# Editing a nanobody against a RelE/ParE family toxin

The target was a type II toxin-antitoxin system RelE/ParE family toxin from Ignavibacteria.

Target sequence: MPFVVLIPKKVEKQIAALPVEVIERVLLLLGGLTNNPFPQNSKKLKNRNGYRLRIGEYRIIYEINENERSIIVLRVAHRKEVYKK

Starting nanobody, numbered sequentially along the chain: QVQLVESGGGLVQPGGSLRLSCAASGFTLSNYVMSWVRQAPGEGFEWVSSISSSGLTEDGDSAKGRFTTSRDDAKNTLYLQMSNLQPEDTGVYYCATVLYTTSRIEFASWGQGTQVTVSS

In silico complex, binder last:
Amino acid sequence: MPFVVLIPKKVEKQIAALPVEVIERVLLLLGGLTNNPFPQNSKKLKNRNGYRLRIGEYRIIYEINENERSIIVLRVAHRKEVYKK
Amino acid sequence: QVQLVESGGGLVQPGGSLRLSCAASGFTLSNYVMSWVRQAPGEGFEWVSSISSSGLTEDGDSAKGRFTTSRDDAKNTLYLQMSNLQPEDTGVYYCATVLYTTSRIEFASWGQGTQVTVSS
Repeated sequence: MPFVVLIPKKVEKQIAALPVEVIERVLLLLGGLTNNPFPQNSKKLKNRNGYRLRIGEYRIIYEINENERSIIVLRVAHRKEVYKK
Repeated sequence: QVQLVESGGGLVQPGGSLRLSCAASGFTLSNYVMSWVRQAPGEGFEWVSSISSSGLTEDGDSAKGRFTTSRDDAKNTLYLQMSNLQPEDTGVYYCATVLYTTSRIEFASWGQGTQVTVSS
């Protein structure tokens, strides 16, 4: 059964702020997670819950809720801006 | 009535090529994000590729460099051109519509699938 991808309002704003040519690619890649939340280019985060997925110079941070069959996108940002704080 | 029908699967030797088709009826497929998804025997689904309403494509890991997704709007048909096929590509290939809203992404409609078998 496929997962549903959930995009909180703050992440909607992060996606909307991306270059136009990147927005559609990010959305298509997020759609791919509905059938496989663990693609080969995704890695589990070391010091927190969640996973990191790459698309070019950008990173997508997400968590998986197996019980709800949902994926919540936590952050979409350029790799230089993914640092805490 | 919304319907998606895949075709073009079959038996091929390793290194071979196939073109899959997905004929849509009851809706205009170019108004939606369309995806190809596959399932090997005894395994979960794997995302192969997607094409947006504007024609932009993104590929899953297994498809990069080997498969091309395209669309013929006049025929209301989605295609998957597969090349350099390997035994690991064996499975049932489905096309599906994907519902995108600002807050969620989920699969809505699926075809019945077409079998692809790559065997030496």

Every structure and every change in binding described here was computed, not measured.

## Design 1: S103->Y

We began in the nanobody's CDR3, where S103 made a backbone-to-backbone hydrogen bond with target I7. With tyrosine there, predicted binding was weaker, and no reliable pose emerged. A large ring may have been hard to accommodate where the two backbones met, so the starting nanobody remained the parent sequence.

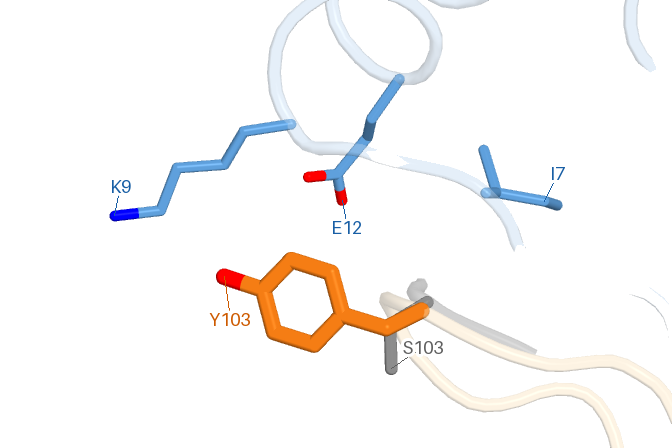
S103->Y near target I7, K9 and E12, with the old side chain gray, the new one orange and target residues blue. These views use one predicted model apiece and draw its polar contacts as dashes; a bond that most other predictions lack is treated as absent in the text.

## Design 2: E58->L/S103->T/F107->I

In CDR2, E58 lay against target L28 and formed a salt bridge with R25. In CDR3, S103 bonded to target I7, and F107 touched T34 and N35.

Predicted binding was stronger, and this became the parent sequence. L58 traded the salt bridge for contact with target L28 and L29, T103 kept the backbone bond, and I107 met target P2. Leucine plausibly suited that greasy helix surface, although no edit was tested alone.

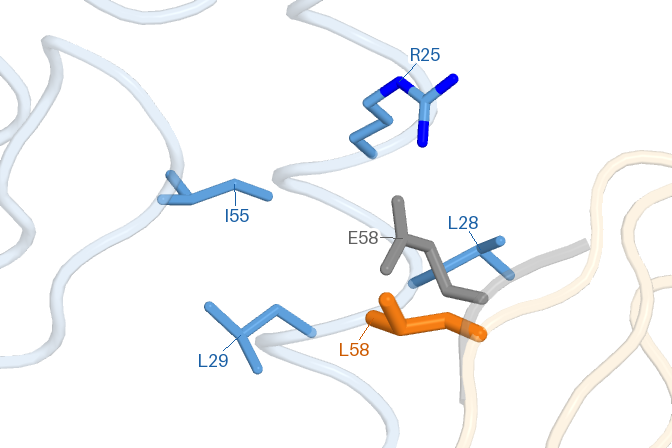
E58->L beside target R25, L28, L29 and I55.

## Design 3: Y100->M/T102->L/E106->H

All three edits fell in CDR3. Y100 rested on target L27 and hydrogen-bonded to its backbone, T102 touched target E12, and E106 touched V4.

The result was far weaker predicted binding, with no dependable placement. Leucine may have been a poor neighbor for the target's acidic E12, but any of the edits could have been responsible.

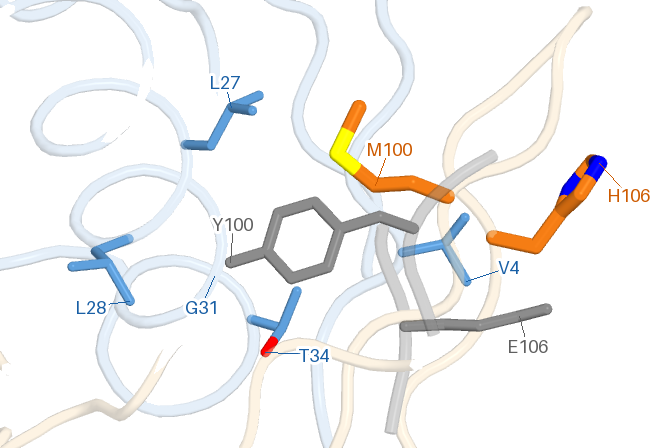
Y100->M and E106->H with target V4, L27, L28, G31 and T34.

## Design 4: T103->I/R104->D/E106->D

This stretch of CDR3 followed a target strand, with T103 bonded to I7 just beyond it and both R104 and E106 against V4.

Predicted binding became far weaker, and the pose was uncertain. Short, charged aspartates probably covered the strand's nonpolar side chains less well than the longer residues had, though isoleucine may also have contributed.

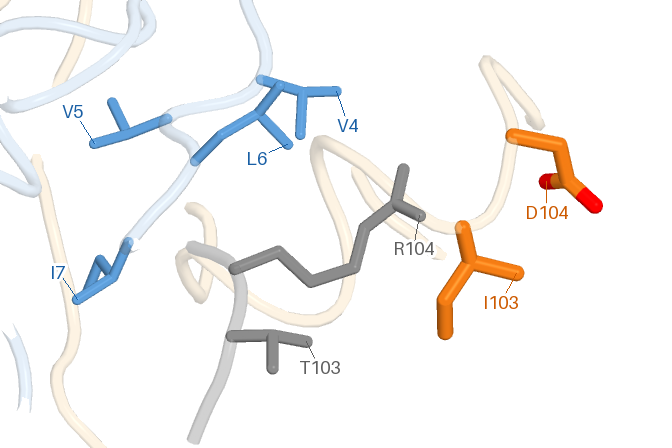
T103->I and R104->D, laid onto the parent sequence's pose, near target V4, V5, L6 and I7.

## Design 5: Y100->W

Here the only edit replaced Y100, with its packing and hydrogen bond to target L27. Tryptophan made predicted binding far weaker and left no convincing complex. Its larger ring system may not have fitted against the helix.

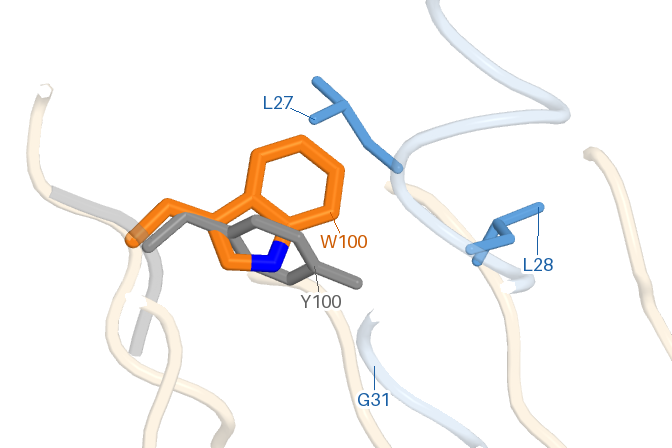
Y100->W next to target L27, L28 and G31.

## Design 6: T102->S

T102 leaned on target E12, and this edit removed its methyl group while keeping the hydroxyl. Predicted binding was essentially unchanged. Serine only grazed target I7 and E12, suggesting that the methyl mattered little. The parent sequence stayed as it was.

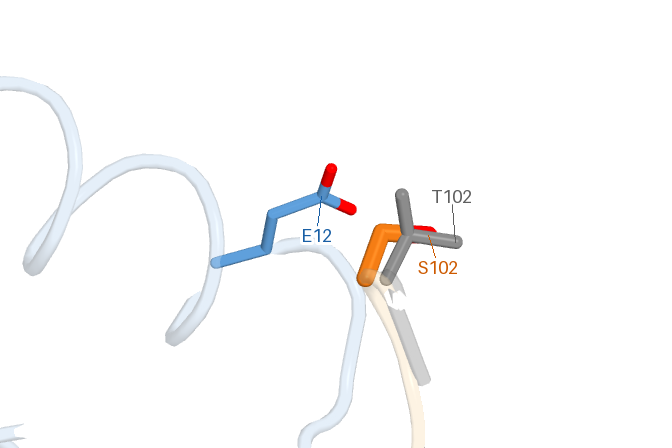
T102->S beside target E12.

## Design 7: S54->T/L58->G/I105->T

In CDR2, S54 hydrogen-bonded to target E24, and L58 covered L28 and L29. In CDR3, I105 paired its backbone with target V5 and nestled among V5, I7 and L30.

This combination gave far weaker predicted binding and no trustworthy pose. Glycine and threonine removed nonpolar bulk from separate patches, a likely cost that could not be divided among the edits.

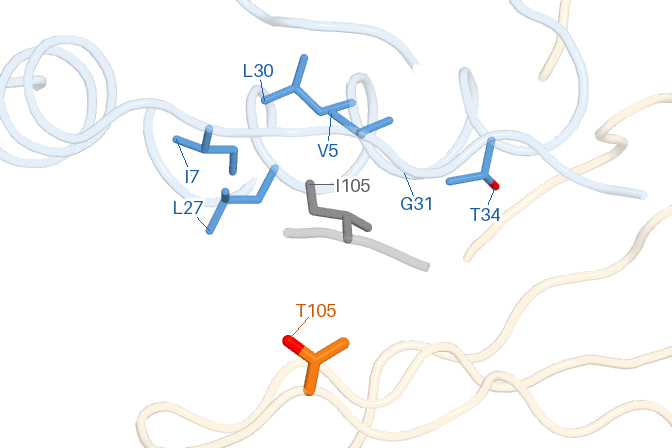
I105->T, laid onto the parent sequence's pose, among target V5, I7, L27, L30, G31 and T34.

## Design 8: N31->R/L56->V/Y100->V

N31, in CDR1, had no lasting contact with the target. L56, in CDR2, lay across target E24, R25 and L28, while Y100 engaged L27.

Predicted binding came out stronger, giving us a new parent sequence. R31 made no steady contact, V56 touched only target E24, and V100 stayed on L27 without the hydrogen bond. Nanobody I105 also lost its packing on target V5. These losses did not explain the gain, but tyrosine's hydrogen bond was evidently dispensable in this combination.

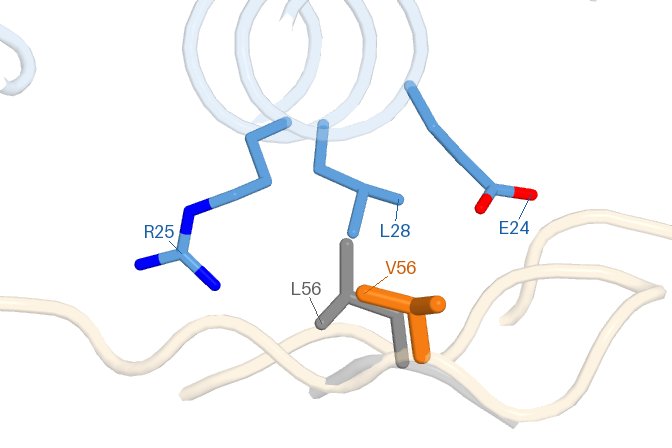
L56->V near target E24, R25 and L28.

## Design 9: L58->Y/T102->Y/R104->M

L58 sat on target L28 and L29, T102 brushed I7 and E12, and R104 lay along V4 and L6.

Far weaker binding was predicted, without a settled pose. The tyrosines may have crowded sites that had held smaller residues, although losing arginine could also have mattered.

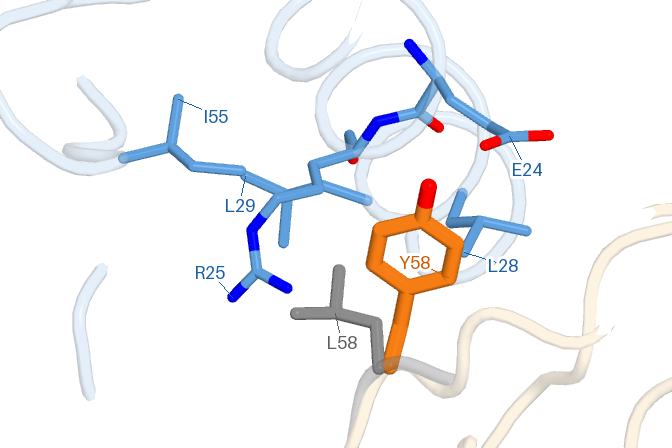
L58->Y, laid onto the parent sequence's pose, with target E24, R25, L28, L29 and I55.

## Design 10: S52->G/V56->R/T102->A

In CDR2, S52 hydrogen-bonded to target E24 and touched L28, and V56 also met E24. T102 lightly contacted target I7 and E12.

Predicted binding was far weaker, and the nanobody could not be placed with confidence. The edits removed hydroxyls near target glutamates and put a positive charge near target R25, and either might have hurt.

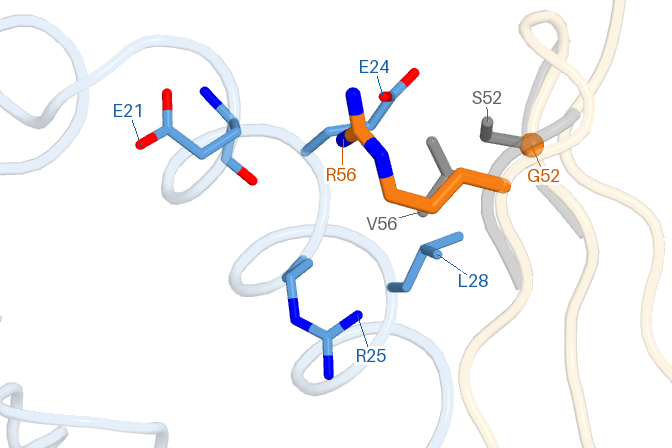
V56->R and S52->G, laid onto the parent sequence's pose, near target E21, E24, R25 and L28.

## Design 11: S53->P/T102->S/E106->Q

S53, in CDR2, had no steady partner on the target. T102 skimmed target I7 and E12, and E106 rested on V4.

Together the edits made predicted binding stronger, and all were carried forward. S102 now hydrogen-bonded to target E12, Q106 kept the contact with V4, and P53 made no steady contact. The new bond may have helped, and proline may have stiffened CDR2. Since T102->S alone had changed little in design 6, its value, if any, seemed to depend on context.

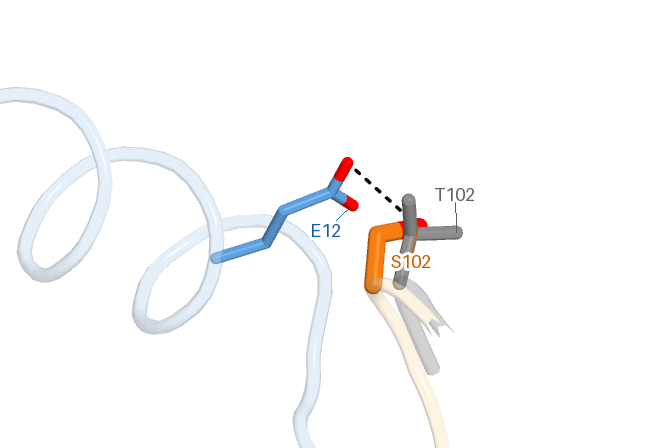
T102->S alongside target E12.

## Design 12: S50->Y/V100->I/I107->L

S50, in CDR2, only just reached target L28. In CDR3, V100 touched target L27 and I107 touched P2.

This time predicted binding was far weaker, with no credible pose. Tyrosine was the largest change and may have collided with the target helix, but the subtler swaps could not be cleared.

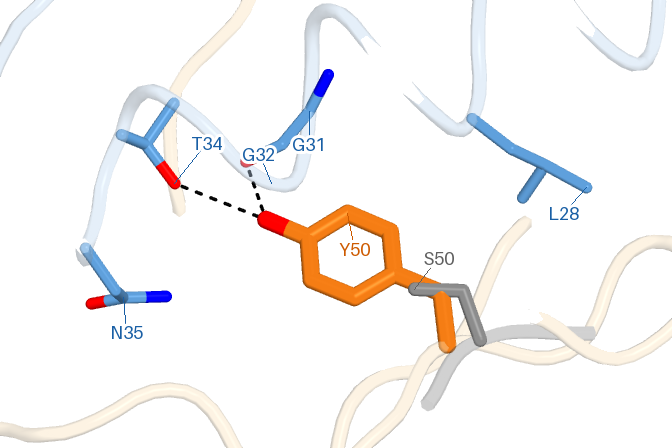
S50->Y near target L28, G31, G32, T34 and N35.

## Design 13: A108->G

A108, late in CDR3, made no persistent contact with the target. Removing its methyl group yielded stronger predicted binding and a new parent sequence.

G108 had no steady contact either, and nanobody I105 lost a contact with target L27. Glycine may have let the loop settle more comfortably, but the contacts themselves offered no explanation.

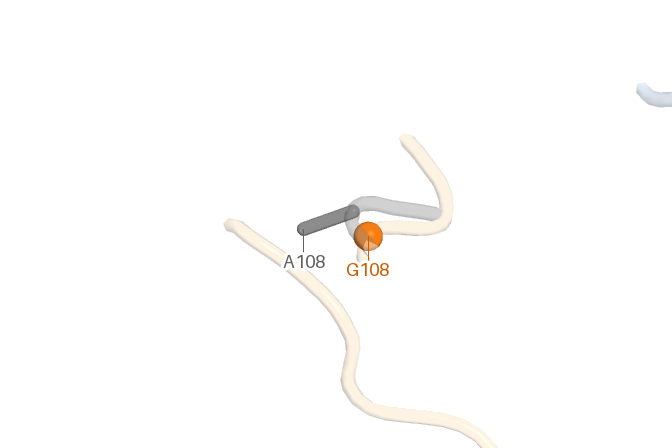
A108->G, with no target residue close enough to be drawn.

## Design 14: S52->T/I105->R/I107->F

S52 by now only grazed target E24 and L28. I105 bonded to the backbone of target V5 and packed against I7 and L30, while I107 met P2.

Predicted binding turned far weaker, leaving the pose unresolved. Phenylalanine had been accommodated at 107 in the starting nanobody, so arginine in a nonpolar site was the likelier suspect, though it was not tested alone.

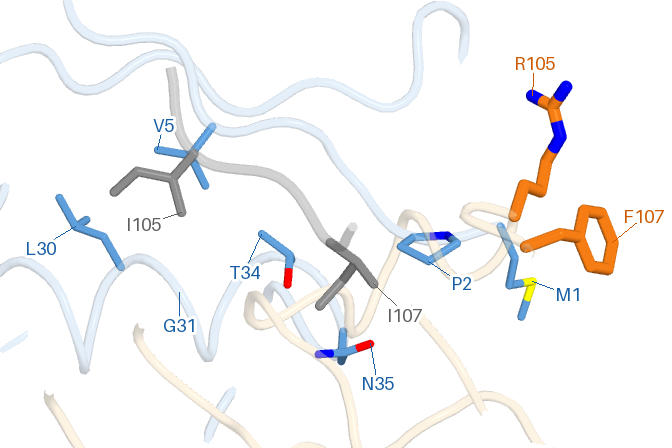
I105->R and I107->F, laid onto the parent sequence's pose, with target M1, P2, V5, L30, G31, T34 and N35.

## Design 15: V56->T

V56 touched target E24, and threonine offered a similar shape with a hydroxyl. Predicted binding stayed about the same, and the parent sequence was retained.

T56 hydrogen-bonded to target E24, and nanobody I105 regained contact with target L27. The new bond may simply have replaced bonds to water.

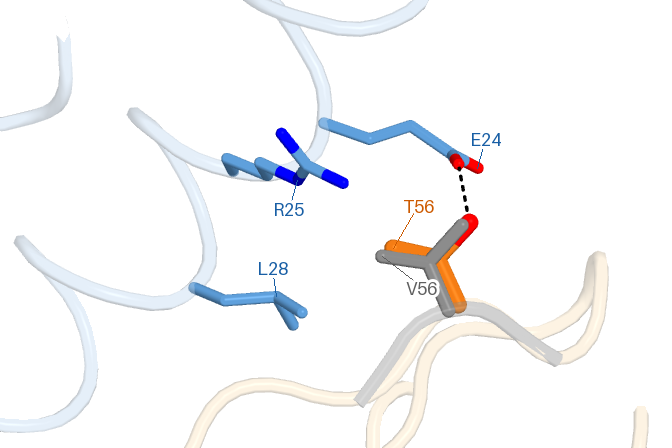
V56->T beside target E24, R25 and L28.

## Design 16: T103->D

T103 held the backbone hydrogen bond to target I7. With aspartate in its place, predicted binding was far weaker.

The backbone bond survived, but neighboring S102 lost its hydrogen bond to target E12. Repulsion between the new aspartate and that glutamate was a plausible cause.

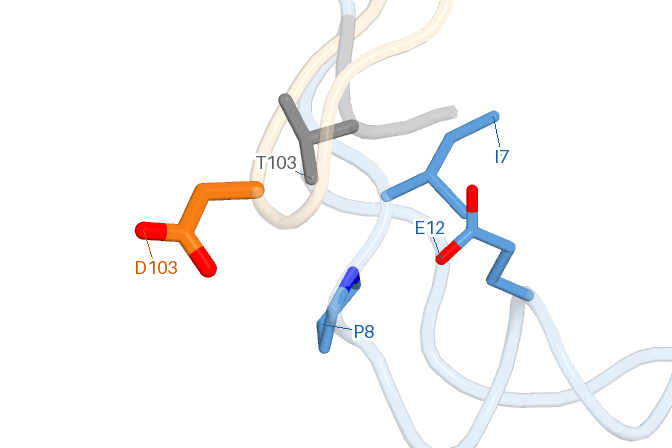
T103->D near target I7, P8 and E12.

## What the predictions favored

The best overall was design 13, with a confidently modelled interface and far stronger predicted binding than the starting nanobody.

Final sequence: QVQLVESGGGLVQPGGSLRLSCAASGFTLSRYVMSWVRQAPGEGFEWVSSISPSGVTLDGDSAKGRFTTSRDDAKNTLYLQMSNLQPEDTGVYYCATVLVTSTRIQIGSWGQGTQVTVSS

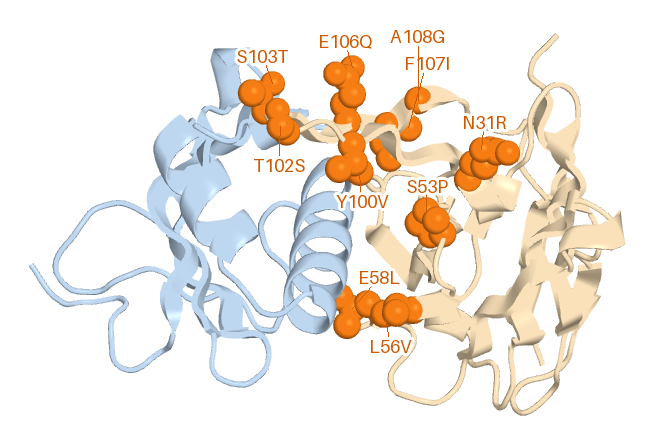
The whole final complex, with the target pale blue, the nanobody pale orange and side chains that differ from the start as orange spheres.

Along the target's strand, the predictions favored CDR3 backbone pairing, from nanobody 103 to target I7 and from 105 to V5. Position 103 suited small, neutral serine or threonine. Nonpolar I105 lay against target I7 and L30, R104 and Q106 covered L6 and V4, and I107 and W110 met P2. A small hydroxyl side chain at 102 could reach target E12, and glycine was preferred at 108.

On the target's helical face, they favored nonpolar cover, with nanobody V33, W47 and L58 over target L28 and L29, and compact V100 on L27. Near target E24, S54 supplied a hydrogen bond, and 56 accepted valine or threonine. The unedited framework residues V37 and D61 held target N35 and Q40.

The clearest things to avoid were tryptophan at nanobody 100 and tyrosine or aspartate at 103. Less certainly, because they came with other edits, the predictions disfavored large rings at 50, 58 and 102, glycine at 58, aspartates at 104 and 106, and polar or charged residues at 105.